# Shaping a three-helix minibinder against a Tox-REase-5 domain

The target is a bacterial Tox-REase-5 domain-containing protein: MSARSAAYQSRITGRPADINYVVAGVKFDGFDEERGALLEAKGPGYATFVRMGGSDTAKGLVSQAERQLDATSRKLPIEWHFAEEIAALAVIKLFKFRDVTHISVIYTP

The starting binder has 71 residues: DDAEVLARKAARYPEFRGELARLIIEALDQGNPAAQAILERKLEEFRSLDFSPESIEEFFRRFREDLRAAQ

Backbone model:
């Protein structure tokens, strides 16, 4: 994990980037106690991978989302925070197209 | 659904969201049929829960006790 990605994750979760939160064997980057939400942080440089990766990157993101939704049985809010707006918008469209629901995709500069 | 009900109730009692989420996570982590049955029953109970502080604290106390006993 790059230093910039680690810094972004720490800013989003409020914890060191090597700390994660596990629910039913599935990793999340953090947990926001005030909002009762599980957190995923997608740092800078991700927009490049989404544009270049095409279907493989899209499949990986959907697979991760499905594992997180399965782990929580859709009973907990899940937030995906993106450092880059283009990446967030692309994932919003991807999740709509692939019928991935119950995850909030958020641009958090 | 359950997320929408959580959001509406949590807007009135912010501290409620975190504690409910922690108990849901505990039930999911146990993973056994008894813990899952408790989770479903408690979410059903949550939908009709009176929003007094006493009712909320009793709900959490009972939820924790039931999960402990299911272990």
């Amino acid at each position: 994990m790059s230093a910039r990605s680690a810094a972004y994750q720490s800013r989003i979760t409020g914890r060191p980037a090597d700390i994660n939160y596990v629910v039913a064997g599935v990793k999340f980057d953090g947990f926001d106690e005030e909002r009762g939400a599980l957190l995923e942080a997608k740092g800078p440089g991700y927009a490049t991978f989404v544009r270049m990766g095409g279907s493989d990157t899209a499949k990986g993101l959907v697979s991760q989302a499905e594992r997180q939704l399965d782990a929580t049985s859709r009973k907990l809010p899940i937030e995906w925070h993106f450092a880059e707006e283009i990446a967030a918008l692309a994932v919003i469209k991807l999740f709509k197209f692939r019928d991935v629901t119950h995850i909030s995709v958020i641009y958090t500069p | 659904d359950d997320a929408e009900v959580l959001a509406r109730k949590a807007a009135r009692y912010p501290e409620f969201r975190g504690e409910l989420a922690r108990l849901i996570i505990e039930a999911l982590d146990q993973g056994n049929p008894a813990a899952q049955a408790i989770l479903e029953r408690k979410l059903e109970e949550f939908r009709s829960l009176d929003f007094s502080p006493e009712s909320i604290e009793e709900f959490f106390r009972r939820f924790r006790e039931d999960l402990r006993a299911a272990q």

The site on the target spans strand residues Tyr21 to Val23, Phe31 and Gly36, a loop from Glu33 to Arg35, and a stretch from Thr72 to Pro77. The binder's helix 2 lies across this surface, while helix 3 meets the target's Lys75.

All structures and outcomes here come from computation, with no experimental test behind them. Each mutant is built from the best design so far, the parent, and compared with it.

## Helix 2 and the start of helix 1

The first mutant changes leucine 6 to aspartate, arginine 17 to glutamine and arginine 22 to lysine. Leu6 has no steady target contact, Arg17 rests on the target's Arg35, and Arg22 lies against the target's Phe31 while forming a salt bridge with its Glu33. Predicted affinity falls sharply, and no reliable bound structure emerges. Losing the arginines may matter, but the three effects cannot be separated.

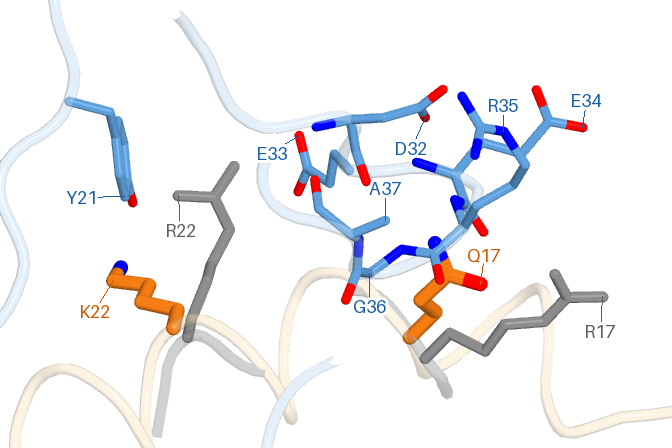
Arginine 17 to glutamine and arginine 22 to lysine, laid onto the parent's pose near target Glu33 and Arg35, with old side chains gray, new ones orange and target residues blue. These views use one predicted model apiece and draw its polar contacts as dashes; a bond that most other predictions lack is treated as absent in the text.

Next, alanine 3, which makes no lasting contact, goes to leucine. Predicted affinity holds about level, so the parent stays. Leu3 reaches the target's Lys75, Leu76, Pro77 and His102, a reminder that extra contact need not bring a gain.

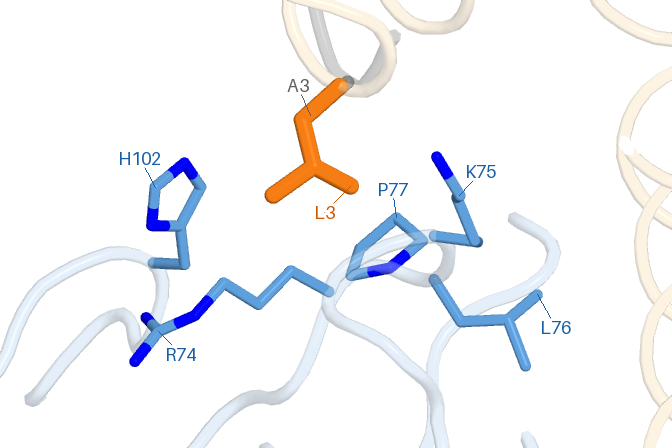
Alanine 3 to leucine, with target Lys75, Leu76, Pro77 and His102.

Leucine 6 to proline comes with alanine 21 to valine and leucine 28 to methionine. Ala21 sits against the target's Phe31 and Gly36, and Leu28 against its Val23 and Thr72. The result is a steep fall in predicted affinity and an uncertain placement. Proline could disrupt helix 1, or valine could crowd the interface.

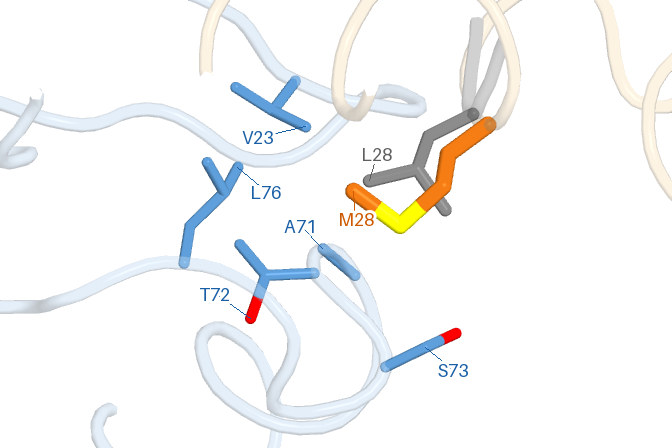
Leucine 28 to methionine, laid onto the parent's pose beside target Val23 and Thr72.

Changing aspartate 2 to tryptophan alters another residue with no steady contact. Predicted affinity rises, and this mutant becomes the parent. Trp2 lies against the target's Lys75, where its broad ring probably covers the lysine's hydrocarbon stem.

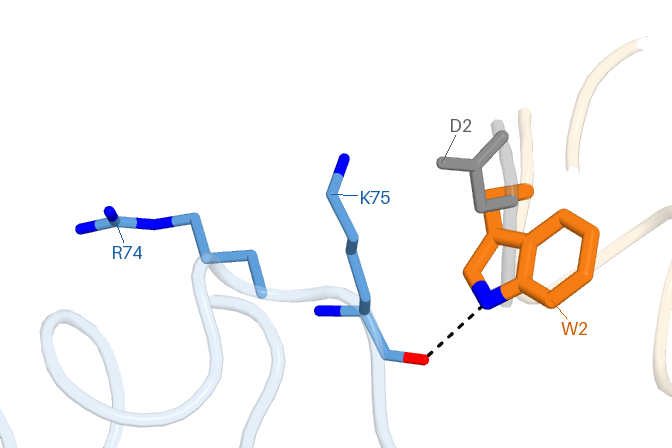
Aspartate 2 to tryptophan, with target Arg74 and Lys75.

Further along helix 1, lysine 9 to isoleucine replaces a side chain that also stays clear of the target. Predicted affinity drops heavily, leaving no dependable binding arrangement. The contacts offer no explanation.

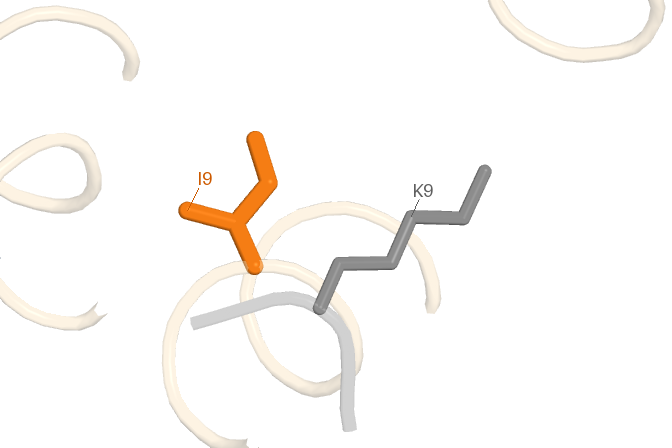
Lysine 9 to isoleucine, with no target residue near enough to draw.

## Around the target's Arg35 and Lys75

Arginine 17 to asparagine shortens the residue resting on the target's Arg35. Predicted affinity falls a long way, and the complex cannot be modelled with confidence. Despite their like charges, arginines can stack their flat ends together, and asparagine may be too short to supply similar packing.

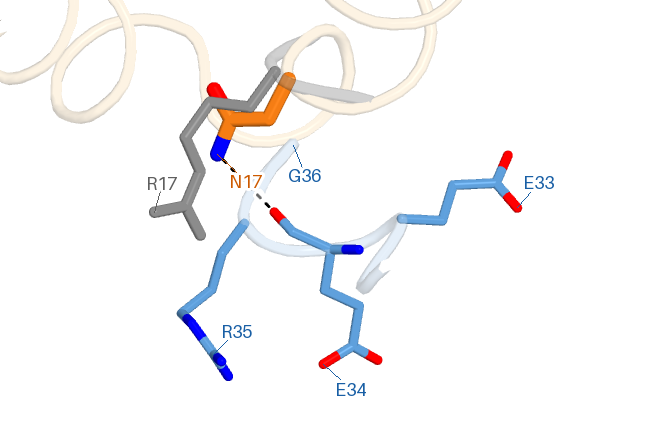
Arginine 17 to asparagine, beside target Glu33 to Gly36.

On helix 3, glutamate 40 forms a salt bridge with the target's Lys75. Changing glutamate 40 to isoleucine brings a large fall in predicted affinity, with no convincing docked structure. This parent may depend on the charge pair, which isoleucine cannot make.

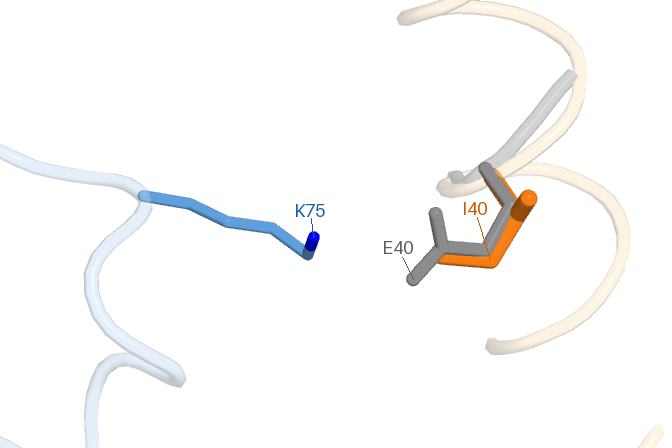
Glutamate 40 to isoleucine, laid onto the parent's pose near target Lys75.

Arginine 17 to lysine keeps a long, positive side chain opposite the target's Arg35. Predicted affinity falls, though less than with asparagine. Lys17 still touches Arg35, suggesting that length preserves the contact while arginine's flat guanidinium group adds something more.

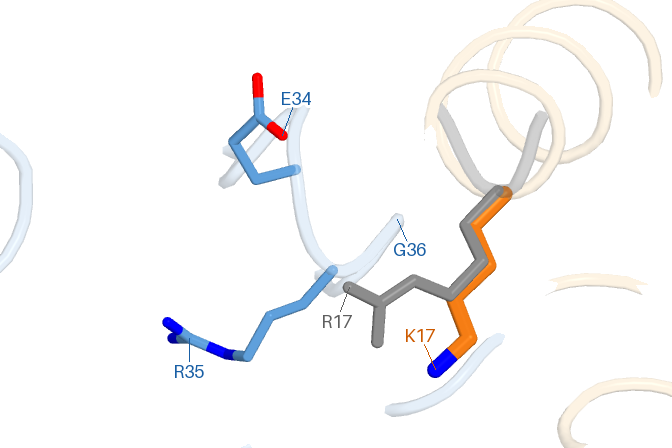
Arginine 17 to lysine, with target Glu34, Arg35 and Gly36.

The next mutant combines alanine 21 to phenylalanine, isoleucine 25 to leucine and glutamate 40 to aspartate. Ile25 nestles among the target's Tyr21, Val23, Phe31 and Leu76, Ala21 meets its Phe31 and Gly36, and Glu40 pairs with its Lys75. Predicted affinity plunges, and the binder's position becomes unclear. Crowding at 21, altered branching at 25 or shorter reach at 40 could each contribute.

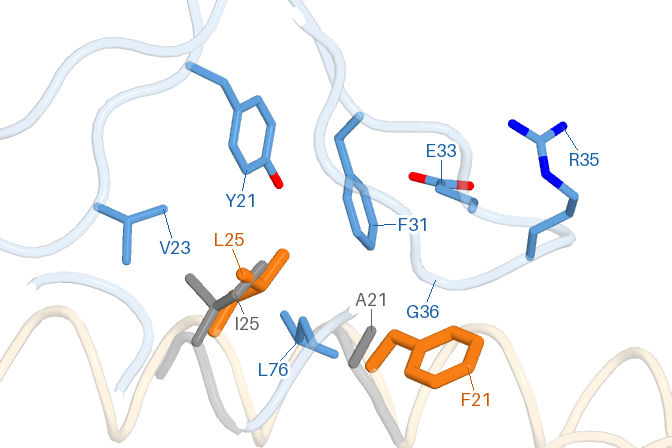
Alanine 21 to phenylalanine and isoleucine 25 to leucine, with target Tyr21, Val23, Phe31 and Gly36.

## Helix 1 and the face around Phe31

Alanine 3 to leucine returns, joined by leucine 6 to phenylalanine and aspartate 29 to asparagine. Of the old residues, only Asp29 holds a steady contact, a hydrogen bond to the backbone of the target's Ala24. Predicted affinity rises, and all three replacements enter the parent. Leu3 again covers the target's Lys75 to Pro77 and His102, and Phe6 rests on its Pro77. Asn29 bonds to the target backbone at both Val22 and Ala24, plausibly because an amide can donate as well as accept hydrogen bonds. The credit cannot be divided among them.

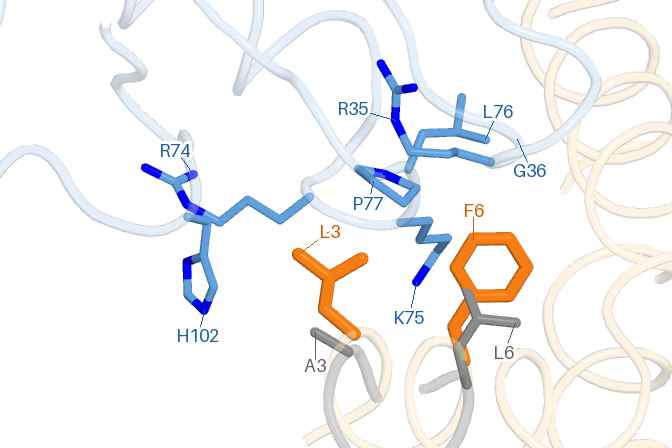
Alanine 3 to leucine and leucine 6 to phenylalanine, with target Leu76, Pro77 and His102.

Alanine 7, with no steady contact, changes to serine. Predicted affinity is essentially unchanged, and the parent is retained. Ser7 also stays off the target, which may explain the tolerance.

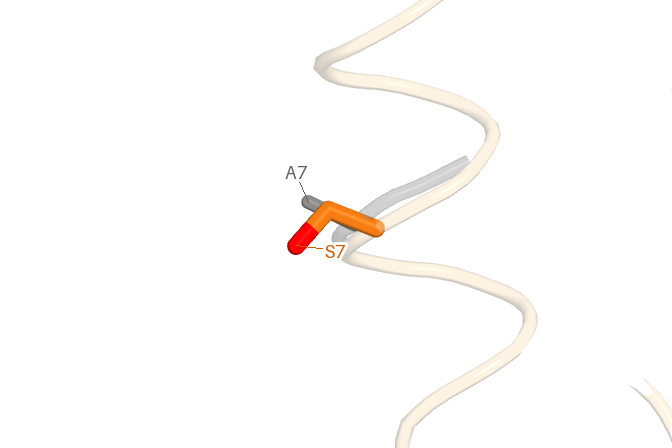
Alanine 7 to serine, with no target residue in drawing range.

Alanine 21 to glutamate puts a longer, charged side chain against the target's Phe31 and Gly36. Predicted affinity falls steeply, with no trustworthy complex. Glycine lets a helix approach closely, so there is probably little room here, and burying a charge would add to the cost.

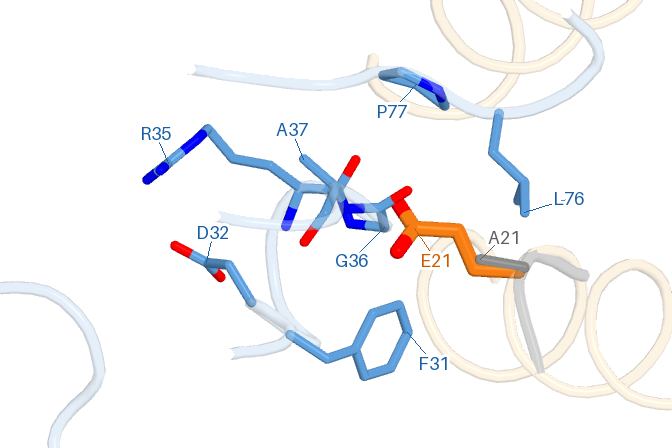
Alanine 21 to glutamate, laid onto the parent's pose by target Phe31 and Gly36.

Lysine 9 to isoleucine is now made in the current parent, where Lys9 still has no steady contact. This time predicted affinity rises, and the replacement is kept. Ile9 stays off the target too, but the binder's Phe6 gains contact with the target's Leu76. Meanwhile, Trp2 loses a hydrogen bond to the target's Lys75 backbone, and Gly18 and Arg22 lose their backbone hydrogen bond and salt bridge to the target's Glu33. Helix 1 may settle differently now that it carries Leu3 and Phe6, though the contacts do not fully explain the reversal.

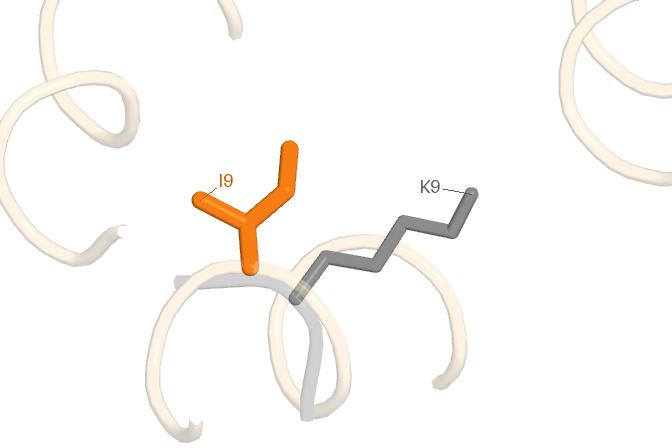
Lysine 9 to isoleucine in the later parent, with no target residue close enough to show.

## Around the target's Leu76 and Pro77

Leucine 3 to phenylalanine is combined with alanine 21 to lysine and isoleucine 24 to leucine. Leu3 touches the target's Leu76, Pro77 and His102, Ile24 its Leu76, and Ala21 its Phe31 and Gly36. Predicted affinity sinks far below the parent's, and the binding geometry is unresolved. Lysine at 21 is a plausible cause, given the glutamate result, but is not isolated.

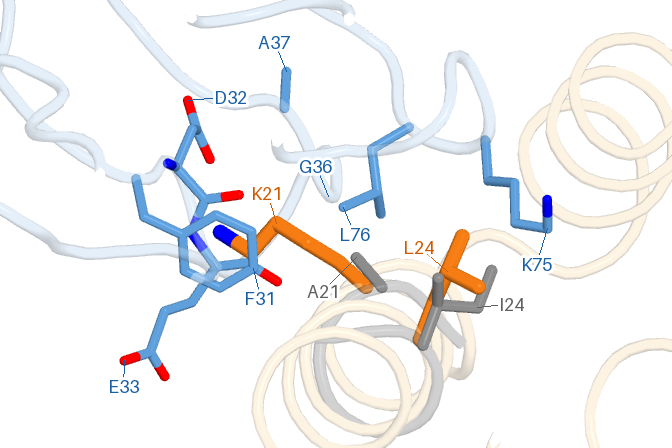
Alanine 21 to lysine and isoleucine 24 to leucine, laid onto the parent's pose near target Phe31, Gly36 and Leu76.

Another mutant changes phenylalanine 6 to leucine, arginine 17 to leucine and leucine 39 to isoleucine. The old residues touch the target's Leu76 and Pro77, its Arg35, and its Lys75, respectively. There is a large fall in predicted affinity. Yet all three keep their partners, both bonds to the target's Glu33 return, and Leu3 trades the target's His102 for Lys75. The contacts explain little, although losing Arg17 was costly before.

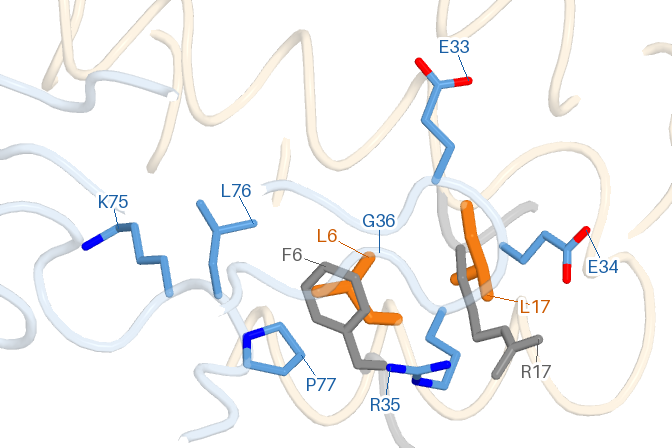
Phenylalanine 6 to leucine and arginine 17 to leucine, with target Arg35, Leu76 and Pro77.

Phenylalanine 6 to methionine, alanine 21 to leucine and leucine 39 to phenylalanine together alter contacts with the target's Leu76 and Pro77, Phe31 and Gly36, and Lys75. Predicted affinity falls drastically, and no credible complex forms. Extra bulk at 21 is again a suspect.

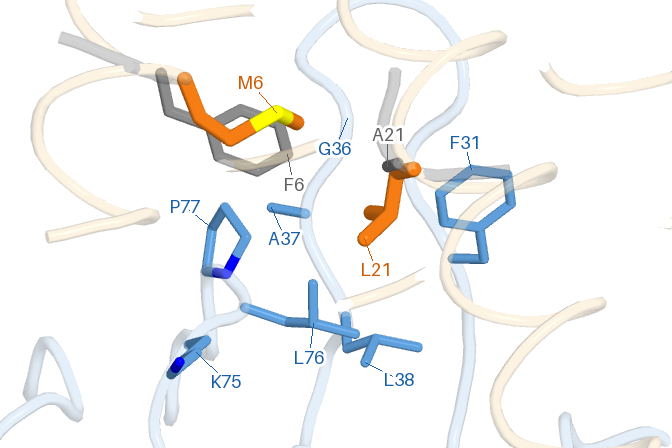
Alanine 21 to leucine and phenylalanine 6 to methionine, with target Phe31, Gly36, Leu76 and Pro77.

Phenylalanine 6 to alanine and alanine 21 to valine revisit two of those patches, alongside asparagine 29 to isoleucine at the residue bonded to the target's Ala24 backbone. Down goes predicted affinity, by a wide margin, with the placement in doubt. The mutant removes a ring and a hydrogen-bonding group while enlarging position 21, and any of these could be responsible.

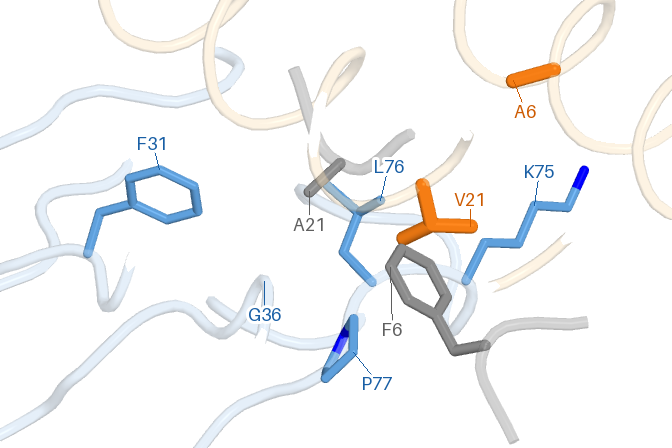
Alanine 21 to valine and phenylalanine 6 to alanine, with target Phe31, Gly36, Leu76 and Pro77.

Leucine 3 to arginine comes with phenylalanine 6 to leucine and glutamate 40 to glutamine. Leu3 and Phe6 share the target's Leu76 and Pro77, with Leu3 also on its His102, while Glu40 no longer has a steady contact. Predicted affinity falls markedly. Arg3 lies along the target's Arg74 to Leu76 and hydrogen-bonds to its His102, but leaves Pro77. Leu6 touches only Pro77, Gln40 has no steady partner, and Arg17 gains a hydrogen bond to the target's Arg35 backbone. The new bonds may not offset thinner nonpolar packing and a positive charge beside two basic target residues.

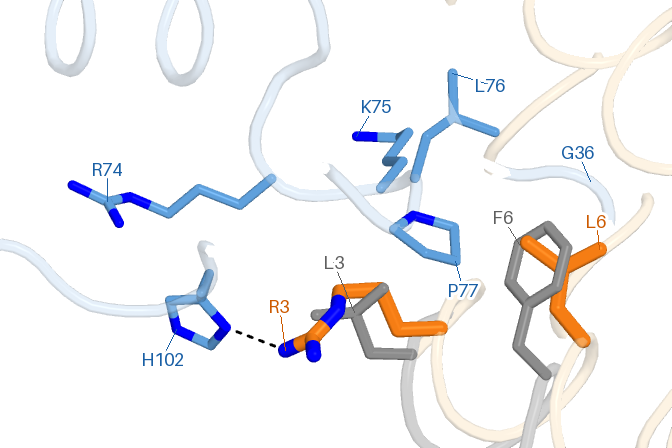
Leucine 3 to arginine and phenylalanine 6 to leucine, with target Arg74 to Pro77 and His102.

## What the target wants

The best design carries Trp2, Leu3, Phe6, Ile9 and Asn29, with a confidently modelled interface and predicted affinity far above the start: DWLEVFARIAARYPEFRGELARLIIEALNQGNPAAQAILERKLEEFRSLDFSPESIEEFFRRFREDLRAAQ

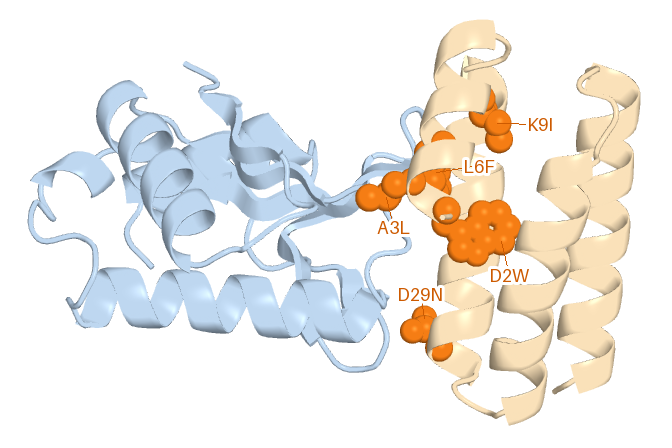
The final complex, with the target pale blue, the binder pale orange and side chains that differ from the start as orange spheres.

The predictions favor a nonpolar core on helix 2: Ile24, Ile25 and Leu28 covering the target's Tyr21, Val23, Phe31, Thr72 and Leu76, with Arg22 also on its Phe31. None of these was varied alone. Position 21 appears to need a small side chain against the target's Phe31 and Gly36, since every mutant that enlarged it fared much worse, although only glutamate was isolated. Arginine is preferred at 17, opposite the target's Arg35, and a hydrogen-bonding side chain at 29 suits the target's Ala24 backbone.

On helix 1, the predictions favor large nonpolar groups: Trp2 on the target's Lys75, which helix 3's Leu39 also touches, and Leu3 with Phe6 over its Leu76 and Pro77. Ile9 helps only in the later parent, and Glu40 resists replacement by isoleucine early on even though its salt bridge later fades, so both need judging in context. The modelled results argue against bulk or charge at 21, shortening 17, and trading nonpolar packing on helix 1 for polar contacts.